The target is a BON domain-containing protein from Nocardioidaceae, possibly just one domain of it. The binding site spans two helices and the adjoining strand and loops, a surface rich in acidic side chains.

Target sequence: MNEQLARDLERDIASDPRTNELGIRLQVRGERLVVSGEVASEERRATVLEVVREHDTGLEIVDHIMLSAEPGPGGPDHEQIDPPQRS

Starting antibody Fv: VH: QVQLVQSGAEVKKPGASVKVSCKASGYTSTYLAYHWVRQAPGQGLEWMGRIAADGSVAKYAPRLQDRVTMTRDTSTSTVYMELSSLRSEDTAVYYCARGDRGSKLGYWGQGTTVTVSS VL: DVVMTQSPLSLPVTLGQPASISCKSSQSLVDSLGKIQLHWFQQRPGQSPRRLIYKASNRDSGVPDRFSGSGSGTDFTLKISRVEAEDVGVYYCMQSEQTPYTFGQGTRLEIK

A model of the two together, with the target as the first chain:
């Protein structure tokens, strides 16, 4: 697993105004680039994947992004949950 | 600026192998893939394959996959393409190209002429 | 393999006049995220190819605004609003939706 590749790409994605929220994580597993994190909407999920795909890594992109749980009587967000962000 | 500088021209006999290098300088990236594209004299462009950023996996055009090998040396920012069992129809200019943050094949090397003749 | 077909293959143009190059793919080039995986390259005589347009309509940095790309699905066009002497060369479309990536045959633009 190439952790330096993943961290370098994460840094460049984090600086993109479309996805400049922290909390998107990348992991290289063999021929795959696994994208994980949590976003509030399908539109945000698609935007994150678009930005990742724009970086021509030569790896197969695997979408493990989660949508936020439906609103309810809720606790605060205590984990590395990446809420929606305006650029 | 990114520059891709390729090794010099080669003259080979049929049946030999050739290995072309492509060294990146300027802004170098650990995660961007490299591609190889060739152009026979007077002909169009043919994508040969790509090698992933860490050198762990390559994808080759099916027409060439039995004869082409691509490798990457990240410590020297250099990629290599080796084509074996050369034939006269392999006479071409061989280009390396790198993707960018916007899409594929954004930066191109100067080309390496490989001539296969008896 | 996705077949890319360009027309015309030879395009003589009067200096200062517009030019238009068509590229058609045998399959849709829209990816699973709705983005178009079609790109345009210019190769001047004796030089390496240079990308002009990526993802159908996005002009690369340093490319003059007289170049524009358009199209959707399987039909794409590169336009030059006013041809200049430096535009002489061969223009290629390329798809990156599926490996192997494939190029059109090229359109040779000349000043007549």

All structures and binding outcomes here are computed predictions, not laboratory measurements. H: and L: mark the binder's heavy and light chains, and unprefixed residues belong to the target. Numbering runs sequentially along each chain.

The H:R101S variant and the starting design are predicted to bind about equally. True or false?

True, so the starting design stays. In CDR-H3, serine rests against H55 as arginine does, although H:A53 loses touch with L5. The long, charged side chain seems dispensable here.

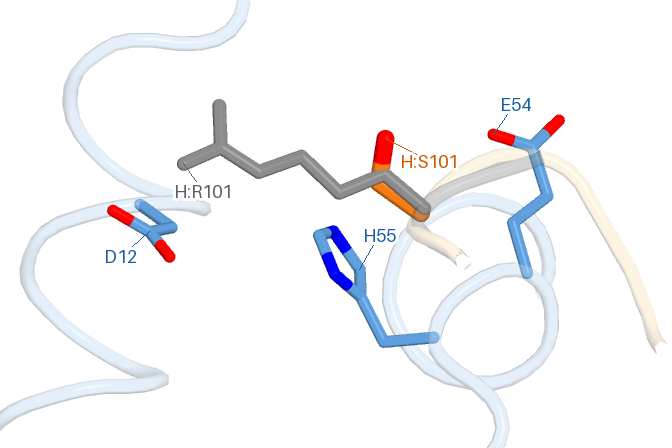
H:R101S with D12, E54 and H55, showing the old side chain in gray, the new in orange and target residues in blue. Throughout, dashed lines are the polar contacts of just the one model drawn; the text follows the consensus of the predictions, so the two can differ.

If I introduce H:A33N, does predicted binding go down?

Yes, it drops sharply. The CDR-H1 alanine lies against D56 and T57, and its backbone hydrogen-bonds to that of D56. With asparagine, the complex cannot be modelled reliably. Such a close approach may leave little room for a larger side chain.

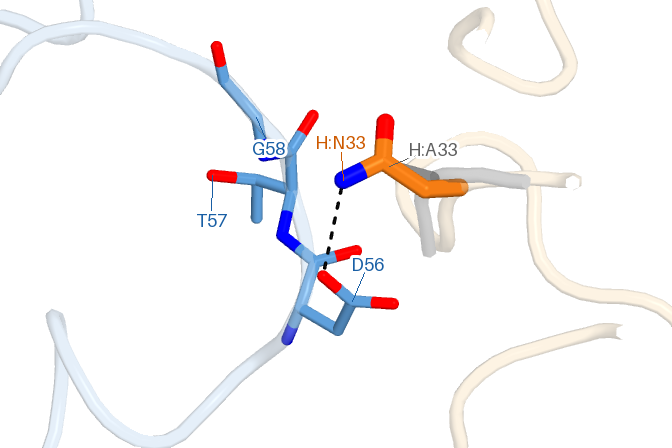
H:A33N with target residues D56, T57 and G58.

What do H:K104P and L:K35S together do to predicted affinity?

They lower it. The CDR-H3 lysine forms a salt bridge with D56, and the CDR-L1 lysine another with E50, while their replacements only graze these acids. A new backbone hydrogen bond between H:G102 and E54 apparently cannot compensate, though neither mutation's cost is isolated.

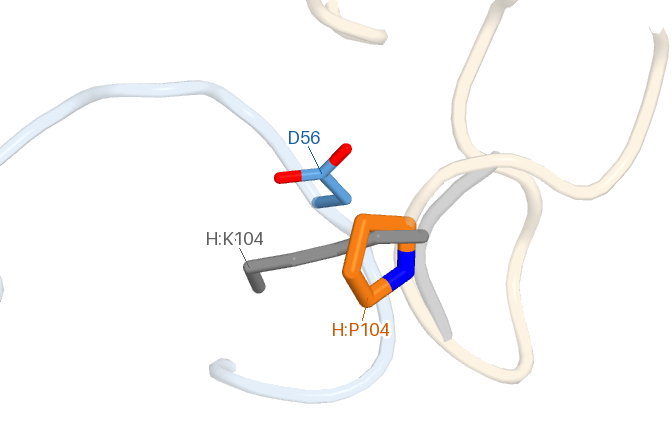
H:K104P with target residue D56.

The H:S56Y variant is expected to bind about as well as the best design so far. True or false?

True. This CDR-H2 serine only brushes G30, and tyrosine finds no lasting partner, so its ring seems to add no useful surface.

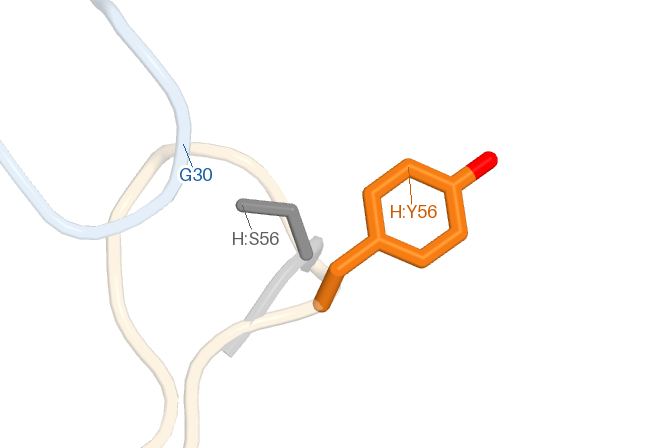
H:S56Y with target residue G30.

If I combine H:A52Q and H:G99Y, does modelled binding weaken?

Yes, it does. In CDR-H2, glutamine keeps alanine's contact with L59 but loses G58. In CDR-H3, tyrosine lies against E54, H55 and D56, where glycine hardly reaches D56. Meanwhile H:L32 loses D56, H:A33 loses T57 and H:A53 loses L5. Bulk at either position may unsettle the neighbouring fit.

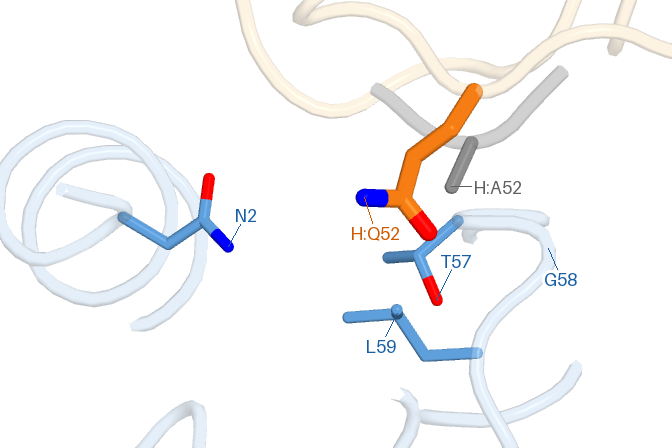
H:A52Q with target residues N2, T57, G58 and L59.

What does L:D31W do to computed affinity?

Nothing meaningful. In CDR-L1, a salt bridge to R53 gives way to tryptophan packing against the same arginine. L:L33 exchanges L49 and R53 for A46, and H:A53 loses L5. The broad ring plausibly makes up for the lost charge pair.

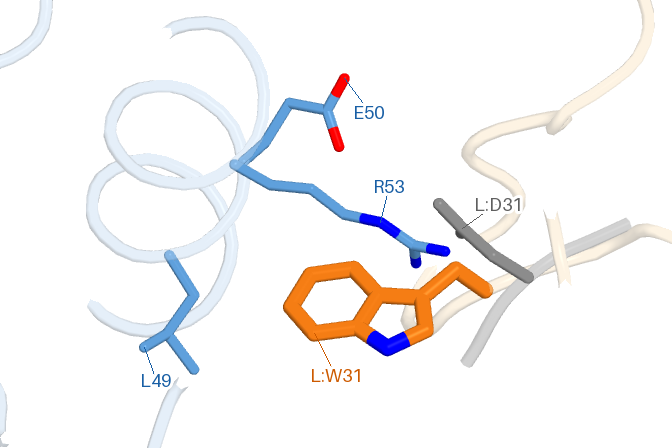
L:D31W with target residues L49, E50 and R53.

A variant carrying H:Y31N and L:K55N is predicted to bind about as well as the best design so far. True or false?

False; it is predicted to bind far worse, with no dependable bound arrangement. The CDR-H1 tyrosine nestles among L5, D8, L9, D12, H55 and T57 and hydrogen-bonds to D12, whereas the CDR-L2 lysine scarcely meets E54. Losing the ring is the likelier cause, but this step does not separate the two.

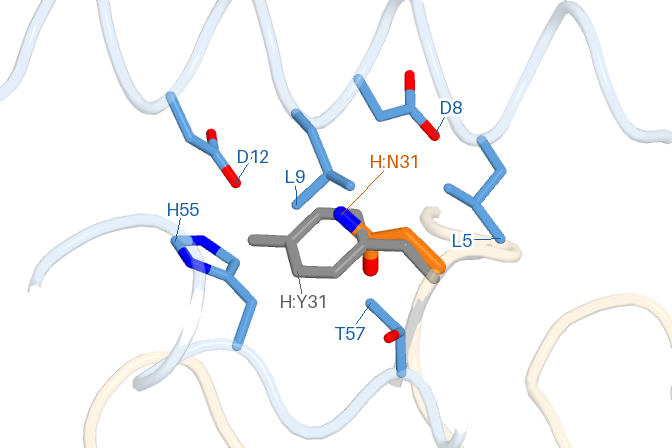
H:Y31N with target residues L5, D8, L9, D12, H55 and T57.

If I make H:S56G, does predicted binding fall?

No, it holds steady. Glycine gives up serine's faint touch on G30. Together with the tyrosine result, this suggests that the side chain matters little in the starting design, which is still the best so far.

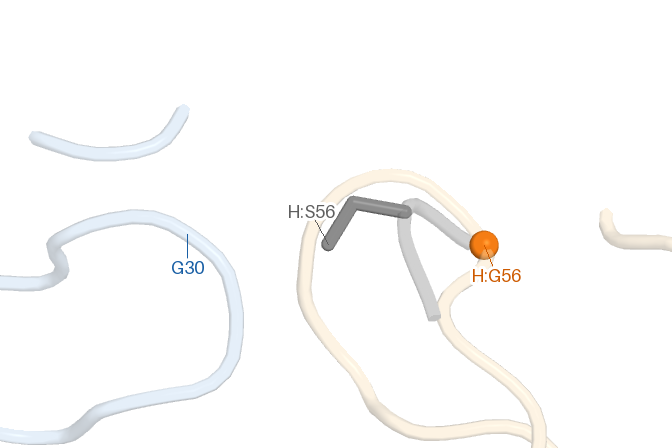
H:S56G with target residue G30.

How does H:D54N affect predicted affinity?

It raises it, and the mutation is carried forward. The CDR-H2 aspartate simply rests against N2. Asparagine hydrogen-bonds to N2 and touches M1 and L5, while H:A53 lets go of L5. A neutral amide can donate hydrogen bonds and probably suits this acidic target better than a carboxylate.

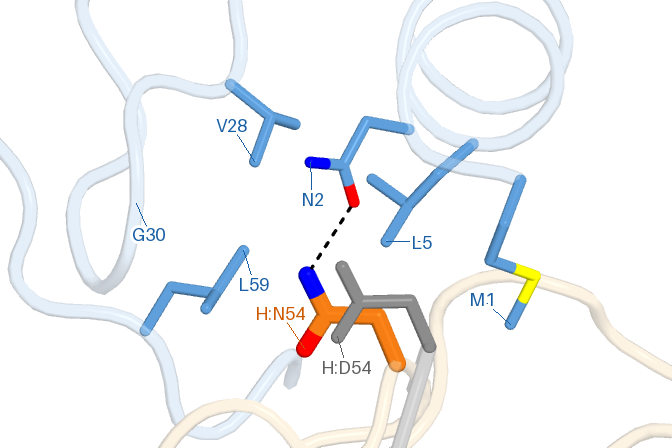
H:D54N with target residues M1, N2, L5, V28, G30 and L59.

Adding H:D100R to the best design so far leaves modelled binding about the same. True or false?

False; modelled binding improves, and the mutation is kept. Direct contacts do not explain it, since the CDR-H3 aspartate only skims E54 and arginine has no stable partner. Elsewhere, L:K55 gains a salt bridge to E50 and H:T30 loses its packing against D8. Reversing a negative charge near an acidic surface may help at a distance.

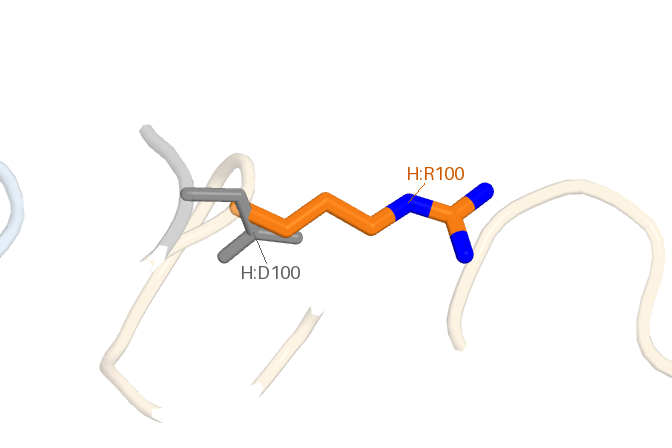
H:D100R, with no target residue near enough to be drawn.

If I now add H:S103F, does computed binding go down?

No, it stays level, and the mutation is not retained. Phenylalanine in CDR-H3 leans on E54, which serine hardly reaches, while H:A33 loses T57. A nonpolar ring probably gains little against a charged glutamate.

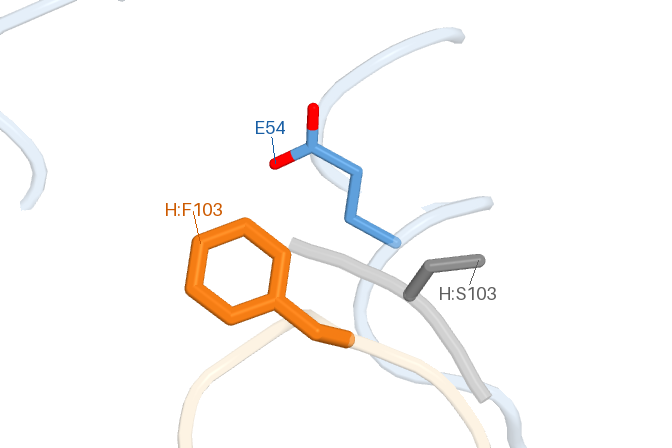
H:S103F with target residue E54.

What do H:Y34T and L:S32D together do to expected affinity?

They raise it, and both join the best design so far. In CDR-L1, serine's hydrogen bond to R53 becomes a salt bridge, alongside that of L:D31. Neither H:Y34 nor H:T34 steadily touches the target. H:S56 gains contact with E31 and framework residue H:R72 with M1, while H:A33 loses T57. The new charge pair is an appealing explanation, but threonine could contribute indirectly.

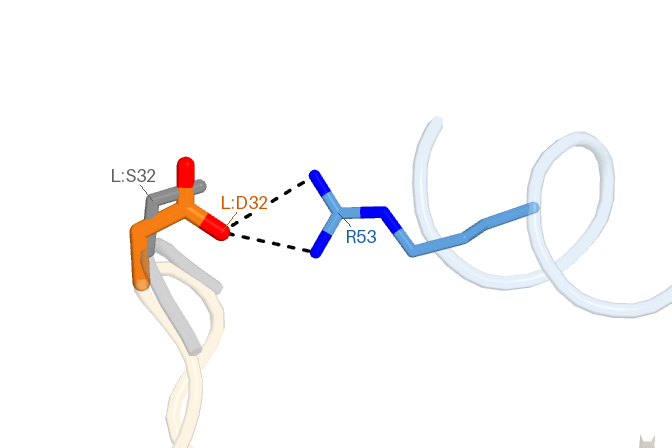
L:S32D with target residue R53.

The H:A33M variant matches the best design so far in predicted binding. True or false?

False; its predicted binding is far weaker. Methionine preserves alanine's contacts with D56 and also reaches T57 and G58, and H:K104 gains a salt bridge to D56. However, the backbone hydrogen bond between H:A53 and T57 disappears. As with asparagine, crowding is a plausible cause.

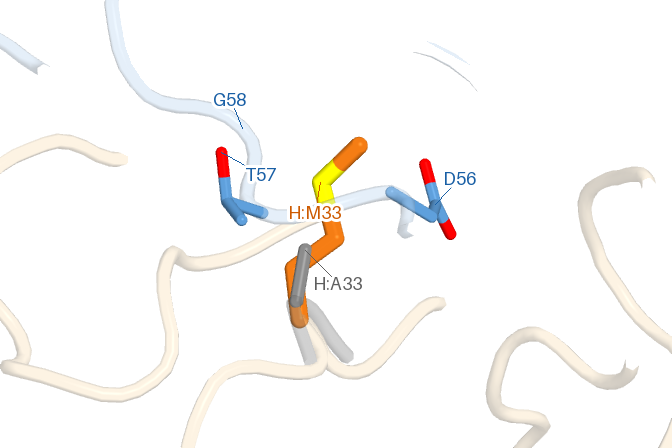
H:A33M with target residues D56, T57 and G58.

If I pair H:N54Y with L:L33G, does predicted binding drop?

Yes, it drops. Tyrosine keeps the hydrogen bond to N2 and touches V28, but loses asparagine's bond to the G30 backbone. H:S56 parts from G30 and E31, and H:R72 from M1. Glycine removes the CDR-L1 leucine's packing against A46, L49, E50 and R53, and L:D31 comes close to the like-charged E50. Either mutation could be responsible, despite a gained salt bridge between H:K104 and D56.

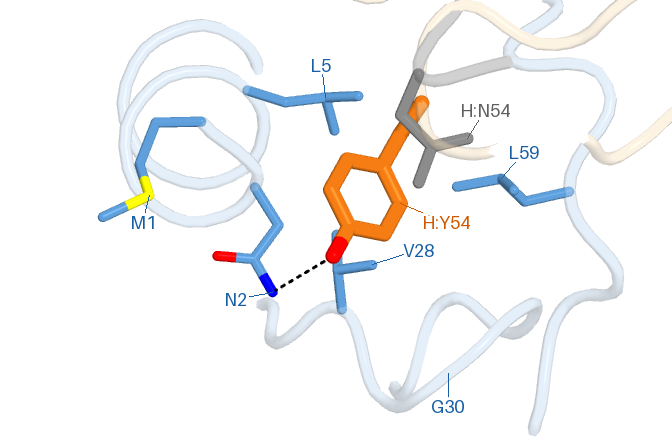
H:N54Y with target residues M1, N2, L5, V28, G30 and L59.

How do H:A33H and H:G102N together change modelled affinity?

They lower it greatly. Histidine keeps the backbone bond to D56 and adds hydrogen bonds to D56 and the G58 backbone. Yet H:Y31 loses its hydrogen bond to H55, H:A52 loses L59 and H:R72 loses M1. In CDR-H3, asparagine only grazes E54, as glycine does. Earlier steps point to histidine's bulk, though losing glycine's flexibility may also matter.

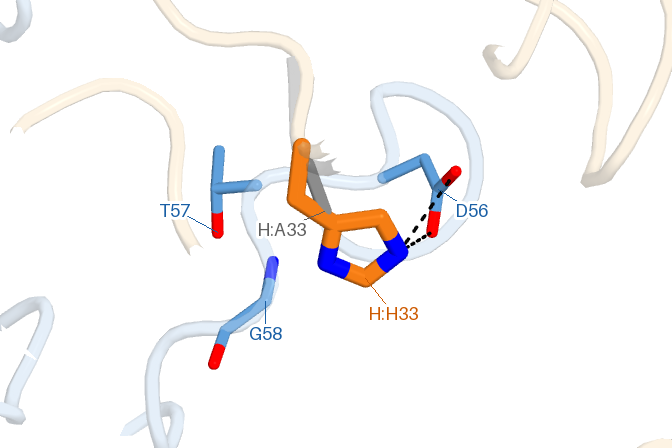
H:A33H with target residues D56, T57 and G58.

The L:K35N variant and the best design so far are expected to bind about equally. True or false?

True, so lysine stays. Asparagine remains against E50 without forming a salt bridge. That bridge appears expendable here, perhaps because L:K55 also pairs with E50.

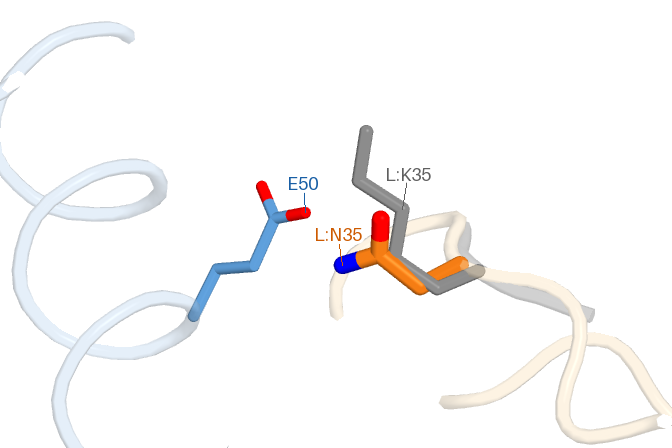
L:K35N with target residue E50.

The best design overall carries H:Y34T, H:D54N, H:D100R and L:S32D. It is predicted to bind far better than the starting design, with a confidently modelled interface.

Its sequence: VH: QVQLVQSGAEVKKPGASVKVSCKASGYTSTYLATHWVRQAPGQGLEWMGRIAANGSVAKYAPRLQDRVTMTRDTSTSTVYMELSSLRSEDTAVYYCARGRRGSKLGYWGQGTTVTVSS VL: DVVMTQSPLSLPVTLGQPASISCKSSQSLVDDLGKIQLHWFQQRPGQSPRRLIYKASNRDSGVPDRFSGSGSGTDFTLKISRVEAEDVGVYYCMQSEQTPYTFGQGTRLEIK

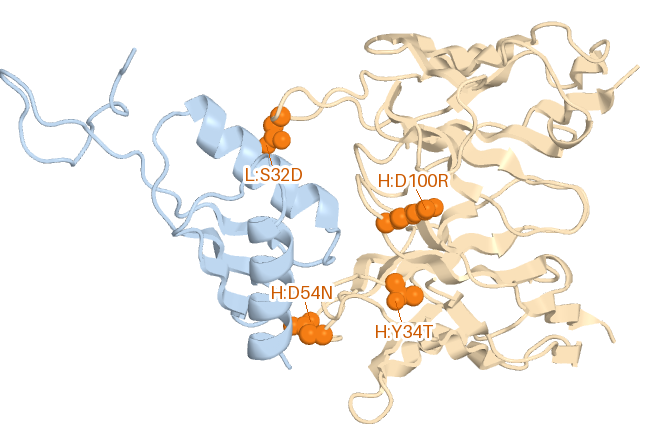
The whole final complex, with the target in pale blue, the binder in pale orange and side chains that differ from the start as orange spheres.

Against this target, the predictions favor a close heavy-chain fit along the loop from D56 to L59. Alanines at H:33 and H:53 make backbone hydrogen bonds there, supported by the small H:A52 and by H:H35 and H:K104 at D56. Tyrosine at H:31 supplies a broad ring between the helices and hydrogen bonds to D12 and H55. At H:54, a neutral amide that bonds to N2 and G30 is preferred, and at H:100 arginine is preferred to aspartate.

On the light chain, the favored design sets acids at L:31 and L:32 against R53, leucine at L:33 along the helix, and lysine at L:55 beside E50 and E54. Tryptophan at L:31 and asparagine at L:35 are tolerated.

The predictions argue most strongly against enlarging H:A33, even when the larger residue adds contacts. Paired mutations also suggest avoiding loss of the H:Y31 ring or the L:L33 side chain, proline at H:104, and extra bulk at H:52, H:54 or H:99. Aromatic rings at the peripheral positions H:56 and H:103 bring no predicted gain.